User: What chemical problem does this site on the glycosyltransferase family 28 C-terminal domain protein from Bacillota pose for a nanobody?

Advisor: It combines a helix rich in charged side chains with hydrophobic residues on nearby loops and strands, so a binder must cover greasy surface while accommodating both signs of charge. All structures and outcomes here come from computation, not measurement.

User: The target sequence is: MIFVTVGTHEQQFNRLIKEVDRLKGEGFIQDEVFIQTGYSSYIPQYCEWEKIISYEKMNKLIEGSDVIITHGGPATFMGVFAKGKTPIVVPRQKNLESM

The starting nanobody, numbered sequentially rather than by an antibody scheme, is: QVQLVESGGGSVQAGGSLRLSCAASGYTSGILAIAWFRQAPGKGDERVAVIIKIFGIINYADSVKGRFTISQDNAKNTVYLQMNSLKPEDTALYYCASDARLNDDETTTNWGQGTQVTVSS

Backbone model:
């Protein structure tokens, strides 16, 4: 299982969410994928998603996932490390698509 | 626009090895992922191995784990599939595919034409 979270930051992360969703839809990713979309406006078509998730669900997703991809802040990092896992961190994009 | 050309297919006895190559040309800097797929007659497509370049992730189908290895040479824009301990059930048309960024909002999938692998008992 792959867990993707952009956290709850007000910034838009549509490119990351679109790229993951399209990779799932085209069959490059065949694992189950759950995306926490936060404030991003793109609606995944091929992945399960929620905007905001509870702390309990966050912990279950982290524990149940082989891969964790994040834009998230320090709390997300510490939660992943506390469970003996290392997240893949995607740098934030500074471009016009967030407008 | 990415063009993909496969090579390295052929006939081999069970237990043998082959190395497939997938040479990419064109807009290779936009590639997000490259995968090997295979299709046996009368069966659906199976994703054999994938490199998700944007995340640095490599995954394999359960049927080939421990026998096949995907790798890449970025200087040559080439992805390889090393196939060891080949079985008759590995007989298929093997083809590579890429998903590439076209612009900020669009991606495109490009398919190679494939290379035949035949494994005899």
């Amino acid at each position: 299982m792959i867990f993707v979270t952009v956290g709850t930051h007000e910034q838009q992360f549509n490119r990351l969410i679109k790229e993951v969703d399209r990779l799932k839809g085209e069959g490059f990713i065949q694992d189950e994928v759950f995306i926490q979309t936060g404030y991003s406006s793109y609606i995944p078509q091929y992945c399960e998603w929620e905007k905001i998730i509870s702390y309990e669900k966050m912990n279950k997703l982290i524990e149940g996932s082989d891969v964790i991809i994040t834009h998230g802040g320090p709390a997300t990092f510490m939660g992943v490390f506390a469970k003996g896992k290392t997240p893949i961190v995607v740098p934030r994009q500074k471009n016009l698509e967030s407008m | 626009q990415v063009q993909l050309v496969e090579s390295g297919g052929g006939s081999v006895q069970a237990g043998g090895s082959l190395r497939l190559s997938c040479a990419a040309s064109g807009y290779t800097s936009g590639i997000l992922a490259i995968a090997w797929f295979r299709q046996a007659p009368g069966k659906g497509d199976e994703r054999v191995a994938v490199i998700i370049k944007i995340f640095g992730i490599i995954n394999y189908a359960d049927s080939v784990k421990g026998r096949f290895t995907i790798s890449q040479d970025n200087a040559k824009n080439t992805v390889y599939l090393q196939m060891n301990s080949l079985k008759p059930e590995d007989t298929a048309l093997y083809y590579c595919a890429s998903d590439a960024r076209l612009n900020d909002d669009e991606t495109t999938t490009n398919w190679g034409q494939g290379t035949q692998v035949t494994v005899s008992s």

How do they meet?

Advisor: The nanobody's Ala33, Ala35, Val50, Ala97, Asp99 and Thr109 surround target Phe28, whose backbone hydrogen-bonds to framework Arg47. CDR2's Phe55 touches target Val20 and Ile69, while CDR3 faces the charged helix.

User: What comes of changing asparagine 59 to serine and threonine 107 to tyrosine?

Advisor: A predicted gain, so this candidate becomes the incumbent. In CDR3, Thr107 only grazes target Arg22, whereas tyrosine lies against Lys18, Glu19 and Arg22 and hydrogen-bonds to Glu19. The binder's Asp99 also gains a salt bridge to Arg22. CDR2's position 59 loses its hydrogen bond to target Asp31, so the tyrosine looks the likelier contributor, though this pair cannot establish that.

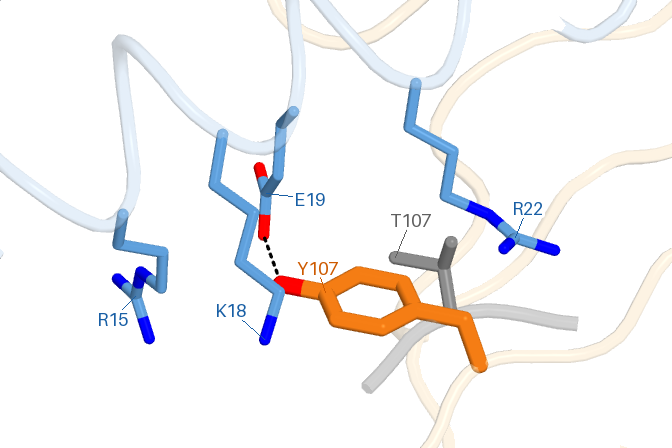
Threonine 107 to tyrosine, with the old side chain gray, the new orange, and target Arg15, Lys18, Glu19 and Arg22 blue. In every panel, a dashed line is a polar contact in that particular model; the discussion ignores those that don't recur across predictions.

User: And alanine 33 to threonine with valine 50 to lysine?

Advisor: Predicted binding is much weaker, with no reliable pose. These CDR1 and CDR2 residues both touch target Phe28 in the incumbent. Added bulk or a buried charge could disrupt that hydrophobic pocket.

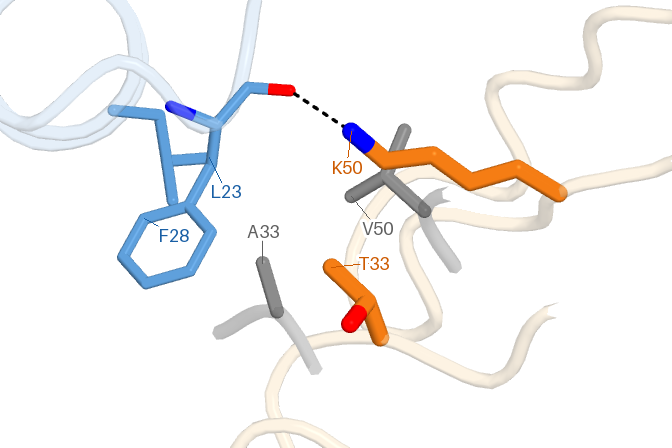
Alanine 33 to threonine and valine 50 to lysine, with target Leu23 and Phe28.

User: What about leucine 32 to phenylalanine and threonine 109 to tryptophan?

Advisor: They are expected to hurt badly, and the binding arrangement becomes uncertain. CDR1's Leu32 normally meets target Glu19 and Leu23, while CDR3's Thr109 touches Phe28 and hydrogen-bonds to Arg22. Either larger ring may fit poorly.

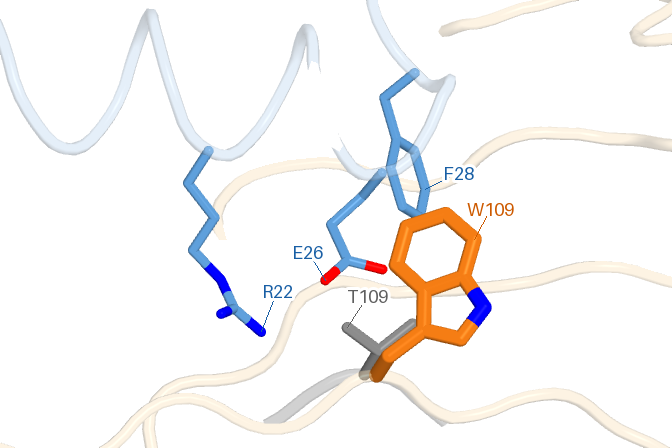
Threonine 109 to tryptophan, overlaid on the incumbent's pose, with target Arg22, Glu26 and Phe28.

User: Suppose we change alanine 33 to glycine, aspartate 99 to lysine and tyrosine 107 to threonine?

Advisor: That brings a large predicted loss and no dependable pose. It removes a methyl group beside target Phe28, reverses the charge facing Arg22 and strips the ring from the helix, so blame cannot be assigned.

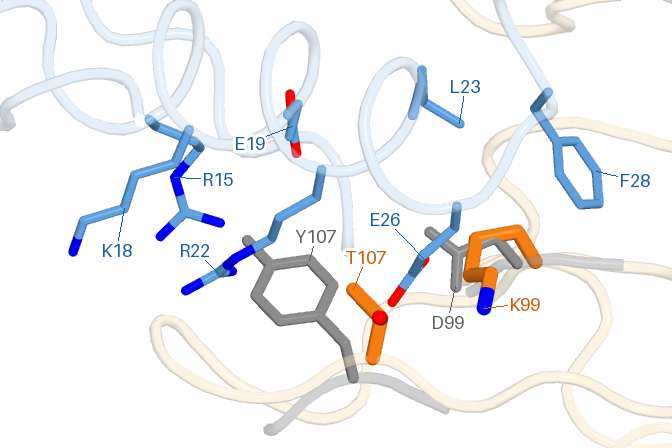
Aspartate 99 to lysine and tyrosine 107 to threonine, with target Arg15, Lys18, Glu19, Arg22, Leu23, Glu26 and Phe28.

User: And aspartate 99 to lysine alone?

Advisor: Predicted binding is essentially unchanged, and the incumbent stays. This CDR3 residue trades its salt bridge with target Arg22 for one with Glu26, still touching Leu23 and Phe28. With both charges nearby, either sign apparently finds a partner.

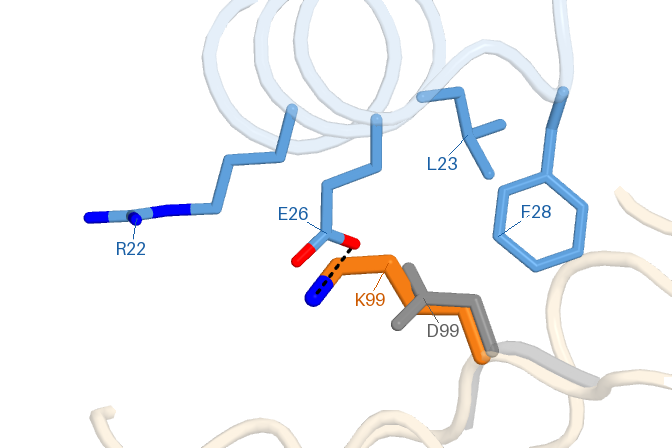
Aspartate 99 to lysine, with target Arg22, Leu23, Glu26 and Phe28.

User: How does alanine 35 to histidine fare?

Advisor: The candidate is expected to be a far weaker binder, without a trustworthy pose. Ala35, in CDR1, sits against target Phe28, and a larger, polar ring probably takes space that Phe28 needs.

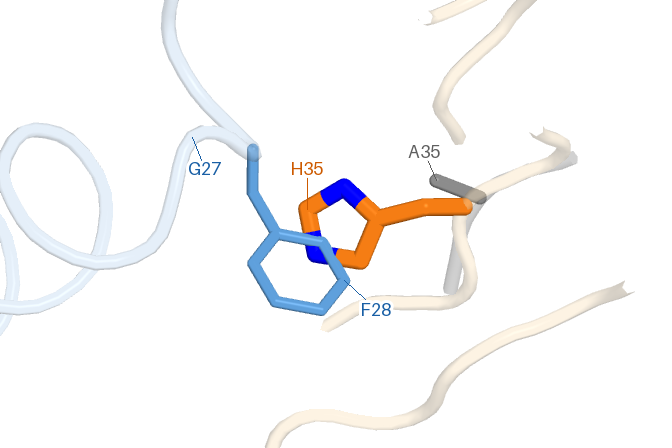
Alanine 35 to histidine, overlaid on the incumbent's pose, with target Gly27 and Phe28.

User: What about serine 29 to aspartate?

Advisor: It is expected to help, and joins the incumbent. Neither side chain at this CDR1 position makes a lasting contact, and the binder's Ile52 and Ile57 lose touch with target Ile29 and Ile88, respectively. The contacts do not explain the gain.

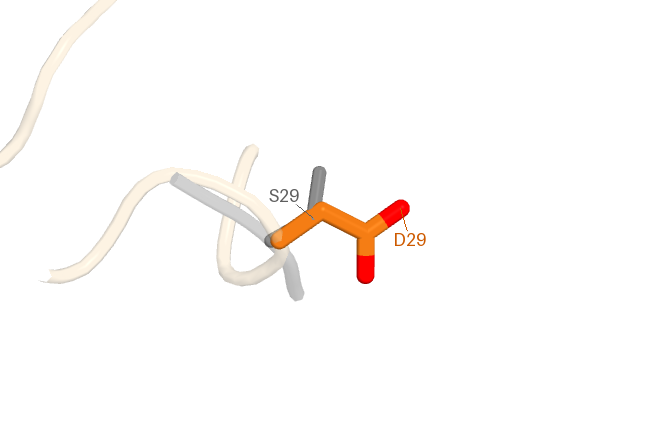
Serine 29 to aspartate, with no target residue close enough to draw.

User: And alanine 97 to aspartate with tyrosine 107 to threonine?

Advisor: Predicted binding is far weaker, and no pose is convincing. CDR3's Ala97 lines the pocket for target Phe28, where burying a carboxylate is probably costly. The tyrosine's helix contacts are removed too.

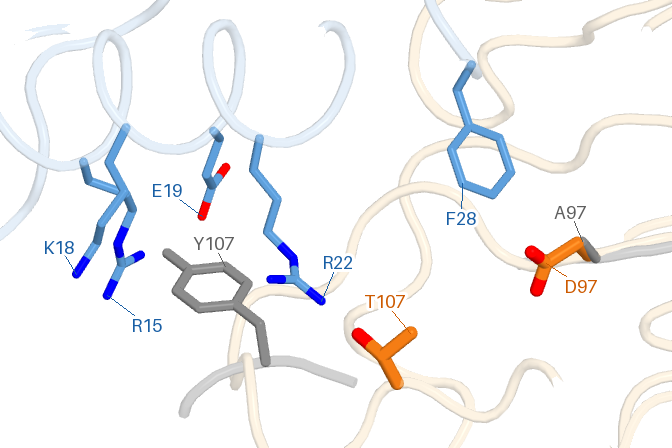
Tyrosine 107 to threonine and alanine 97 to aspartate, overlaid on the incumbent's pose, with target Arg15, Lys18, Glu19, Arg22 and Phe28.

User: What does tyrosine 107 to threonine do by itself?

Advisor: It gives a predicted loss. Threonine leaves target Lys18 and Glu19 and merely brushes Arg22, which also loses its salt bridge to the binder's Asp99. This loss is smaller than in the combinations containing it, suggesting that the changes at binder positions 33 and 97 add harm.

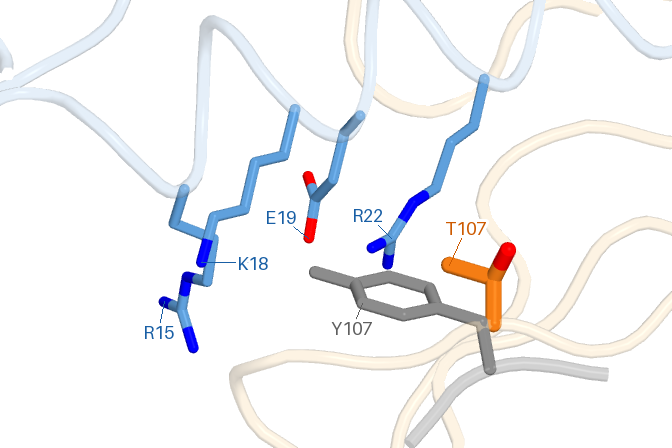
Tyrosine 107 to threonine, with target Arg15, Lys18, Glu19 and Arg22.

User: What about leucine 32 to isoleucine, alanine 33 to isoleucine and phenylalanine 55 to leucine?

Advisor: Together they are expected to hurt greatly, leaving no reliable pose. Isoleucine at 33 may crowd target Phe28, and leucine may not fill Phe55's place among target Leu16, Val20, Ile69 and Val90. The effect of reshaping position 32 beside the helix cannot be separated out.

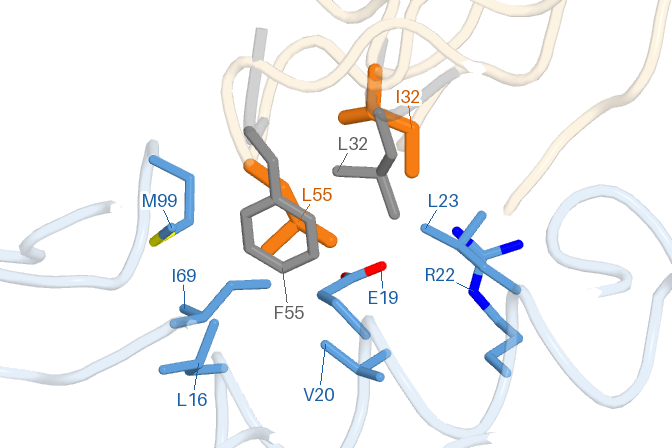
Phenylalanine 55 to leucine and leucine 32 to isoleucine, with target Leu16, Glu19, Val20, Arg22, Leu23, Ile69 and Met99.

User: And isoleucine 54 to leucine, alanine 97 to isoleucine and tyrosine 107 to arginine?

Advisor: The predicted loss is large. CDR2's residue 54 shifts from target Leu23 to Glu19, and Ile97 still touches Phe28, though with more bulk. Arg107 lacks the tyrosine's hydrogen bond and brings positive charge near target Arg22. Repulsion and crowding are both plausible causes.

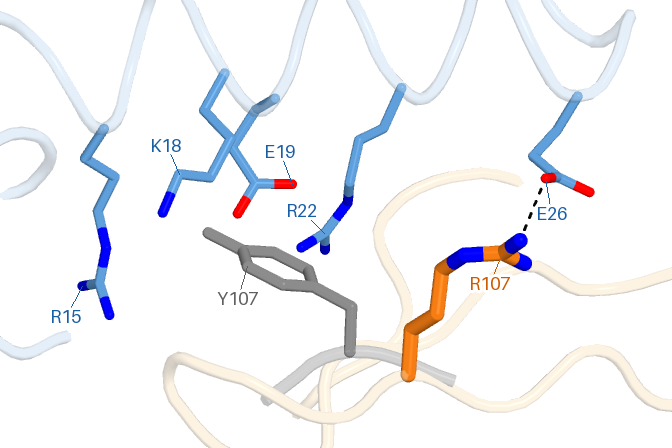
Tyrosine 107 to arginine, with target Arg15, Lys18, Glu19, Arg22 and Glu26.

User: How about aspartate 99 to glutamate?

Advisor: Predicted binding stays about level, so the change is not kept. Glutamate retains the salt bridge to target Arg22 and the contacts with Leu23 and Phe28, but approaches the like-charged Glu26. Its extra reach seems to buy nothing.

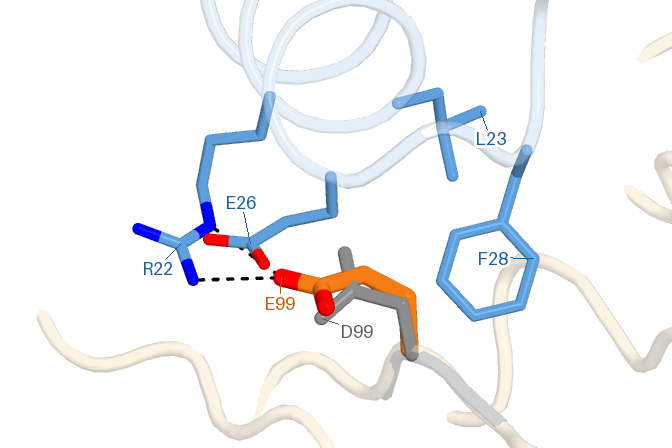
Aspartate 99 to glutamate, with target Arg22, Leu23, Glu26 and Phe28.

User: What follows from isoleucine 52 to tryptophan and threonine 108 to tryptophan?

Advisor: A much weaker binder is expected, with its pose unresolved. CDR2's Ile52 borders target Phe28, while CDR3's Thr108 hardly reaches Arg22. Crowding near Phe28 is a reasonable guess, but either tryptophan could be responsible.

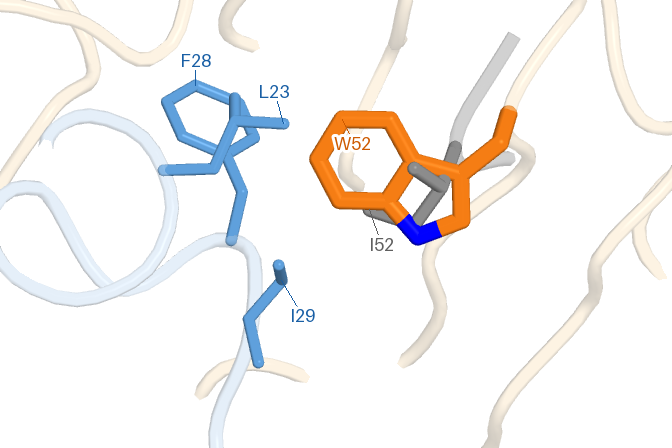
Isoleucine 52 to tryptophan, overlaid on the incumbent's pose, with target Leu23, Phe28 and Ile29.

User: And isoleucine 52 to leucine with tyrosine 107 to leucine?

Advisor: Predicted binding is weaker. Residue 52 moves from target Phe28 to Ile29. Leu107 keeps contact with target Glu19 and Arg22, but misses Lys18 and has no hydroxyl for hydrogen bonding. The binder's Leu32 and Ile54 also leave target Leu23, so several small losses may add up.

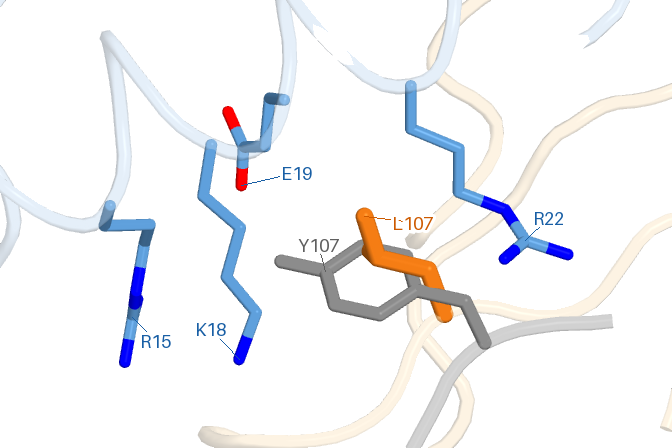
Tyrosine 107 to leucine, with target Arg15, Lys18, Glu19 and Arg22.

User: What about leucine 32 to isoleucine, aspartate 99 to isoleucine and tyrosine 107 to serine?

Advisor: This is a predicted gain, and all three enter the incumbent. Ile32 keeps target Glu19 but loses Leu23. Ile99 gives up the salt bridge and nestles against target Arg22, Leu23, Glu26 and Phe28. Ser107 replaces the ring's contacts with side-chain and backbone hydrogen bonds to Arg22, and framework Phe37 now reaches target Gly27 and Phe28. Hydrophobic packing at 99 may matter more than charge, though no change is isolated.

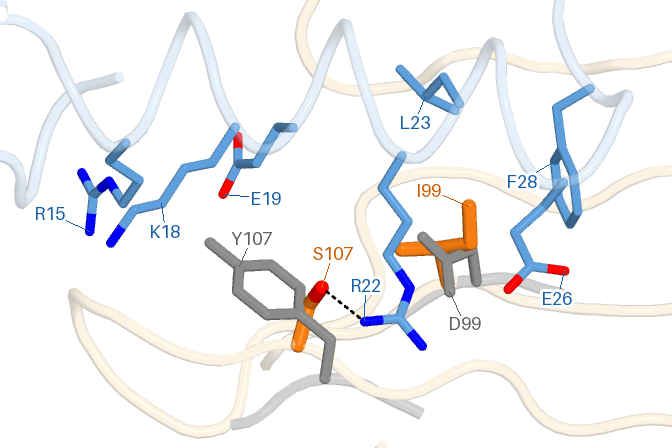
Aspartate 99 to isoleucine and tyrosine 107 to serine, with target Arg15, Lys18, Glu19, Arg22, Leu23, Glu26 and Phe28.

User: And arginine 101 to glycine with threonine 108 to glycine?

Advisor: They are expected to hurt, so the incumbent stands. CDR3's Arg101, despite lying near the like-charged target Arg15, packs against it and forms a salt bridge with Glu19. Glycine forfeits both, while position 108 remains marginal. Phe37's contacts also vanish, and two glycines may loosen the loop.

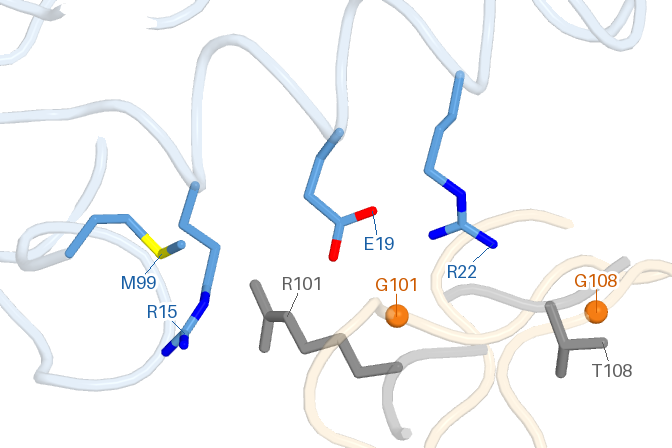
Arginine 101 to glycine and threonine 108 to glycine, with target Arg15, Glu19, Arg22 and Met99.

User: Which design comes out best overall?

Advisor: The one carrying Asp29, Ile32, Ser59, Ile99 and Ser107. It is expected to be a far stronger binder than the start, with moderate confidence in its interface.

Its sequence is: QVQLVESGGGSVQAGGSLRLSCAASGYTDGIIAIAWFRQAPGKGDERVAVIIKIFGIISYADSVKGRFTISQDNAKNTVYLQMNSLKPEDTALYYCASIARLNDDESTTNWGQGTQVTVSS

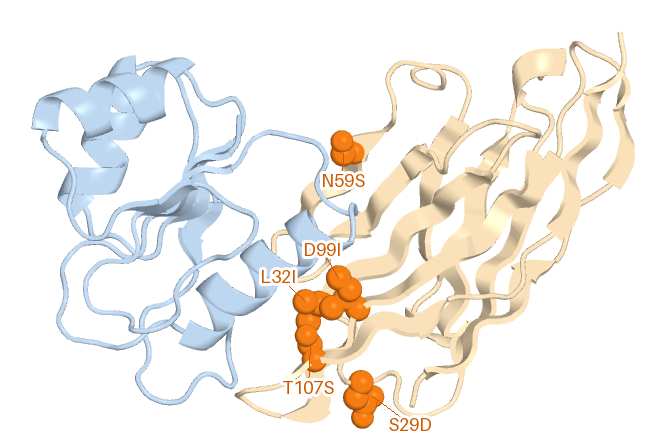
The final complex, with the target pale blue, the binder pale orange and side chains that differ from the start as orange spheres.

User: So what does this target want from a binder?

Advisor: The predictions favor a snug hydrophobic pocket for target Phe28: small alanines at binder positions 33, 35 and 97, with Val50, Phe37 and Ile99 alongside and Arg47 holding the target's backbone. The binder's Phe55 covers the neighboring hydrophobic patch, and Asp29 is favored for reasons the contacts do not reveal.

Along the helix, they favor polar partners: binder Arg101 for target Glu19, Asp104 for Arg15, Asp105 for Lys18, and Thr109 for Arg22 and Glu26. Position 107 does best when it hydrogen-bonds to the helix, as tyrosine or as serine alongside Ile32 and Ile99.

They disfavor extra bulk or buried charge in the lining of the Phe28 pocket, and removing helix contacts without replacing them. Position 99, at the rim, is the exception that tolerates either charge. Most of these warnings rest on combined changes, with only binder positions 35 and 107 showing a predicted loss in isolation.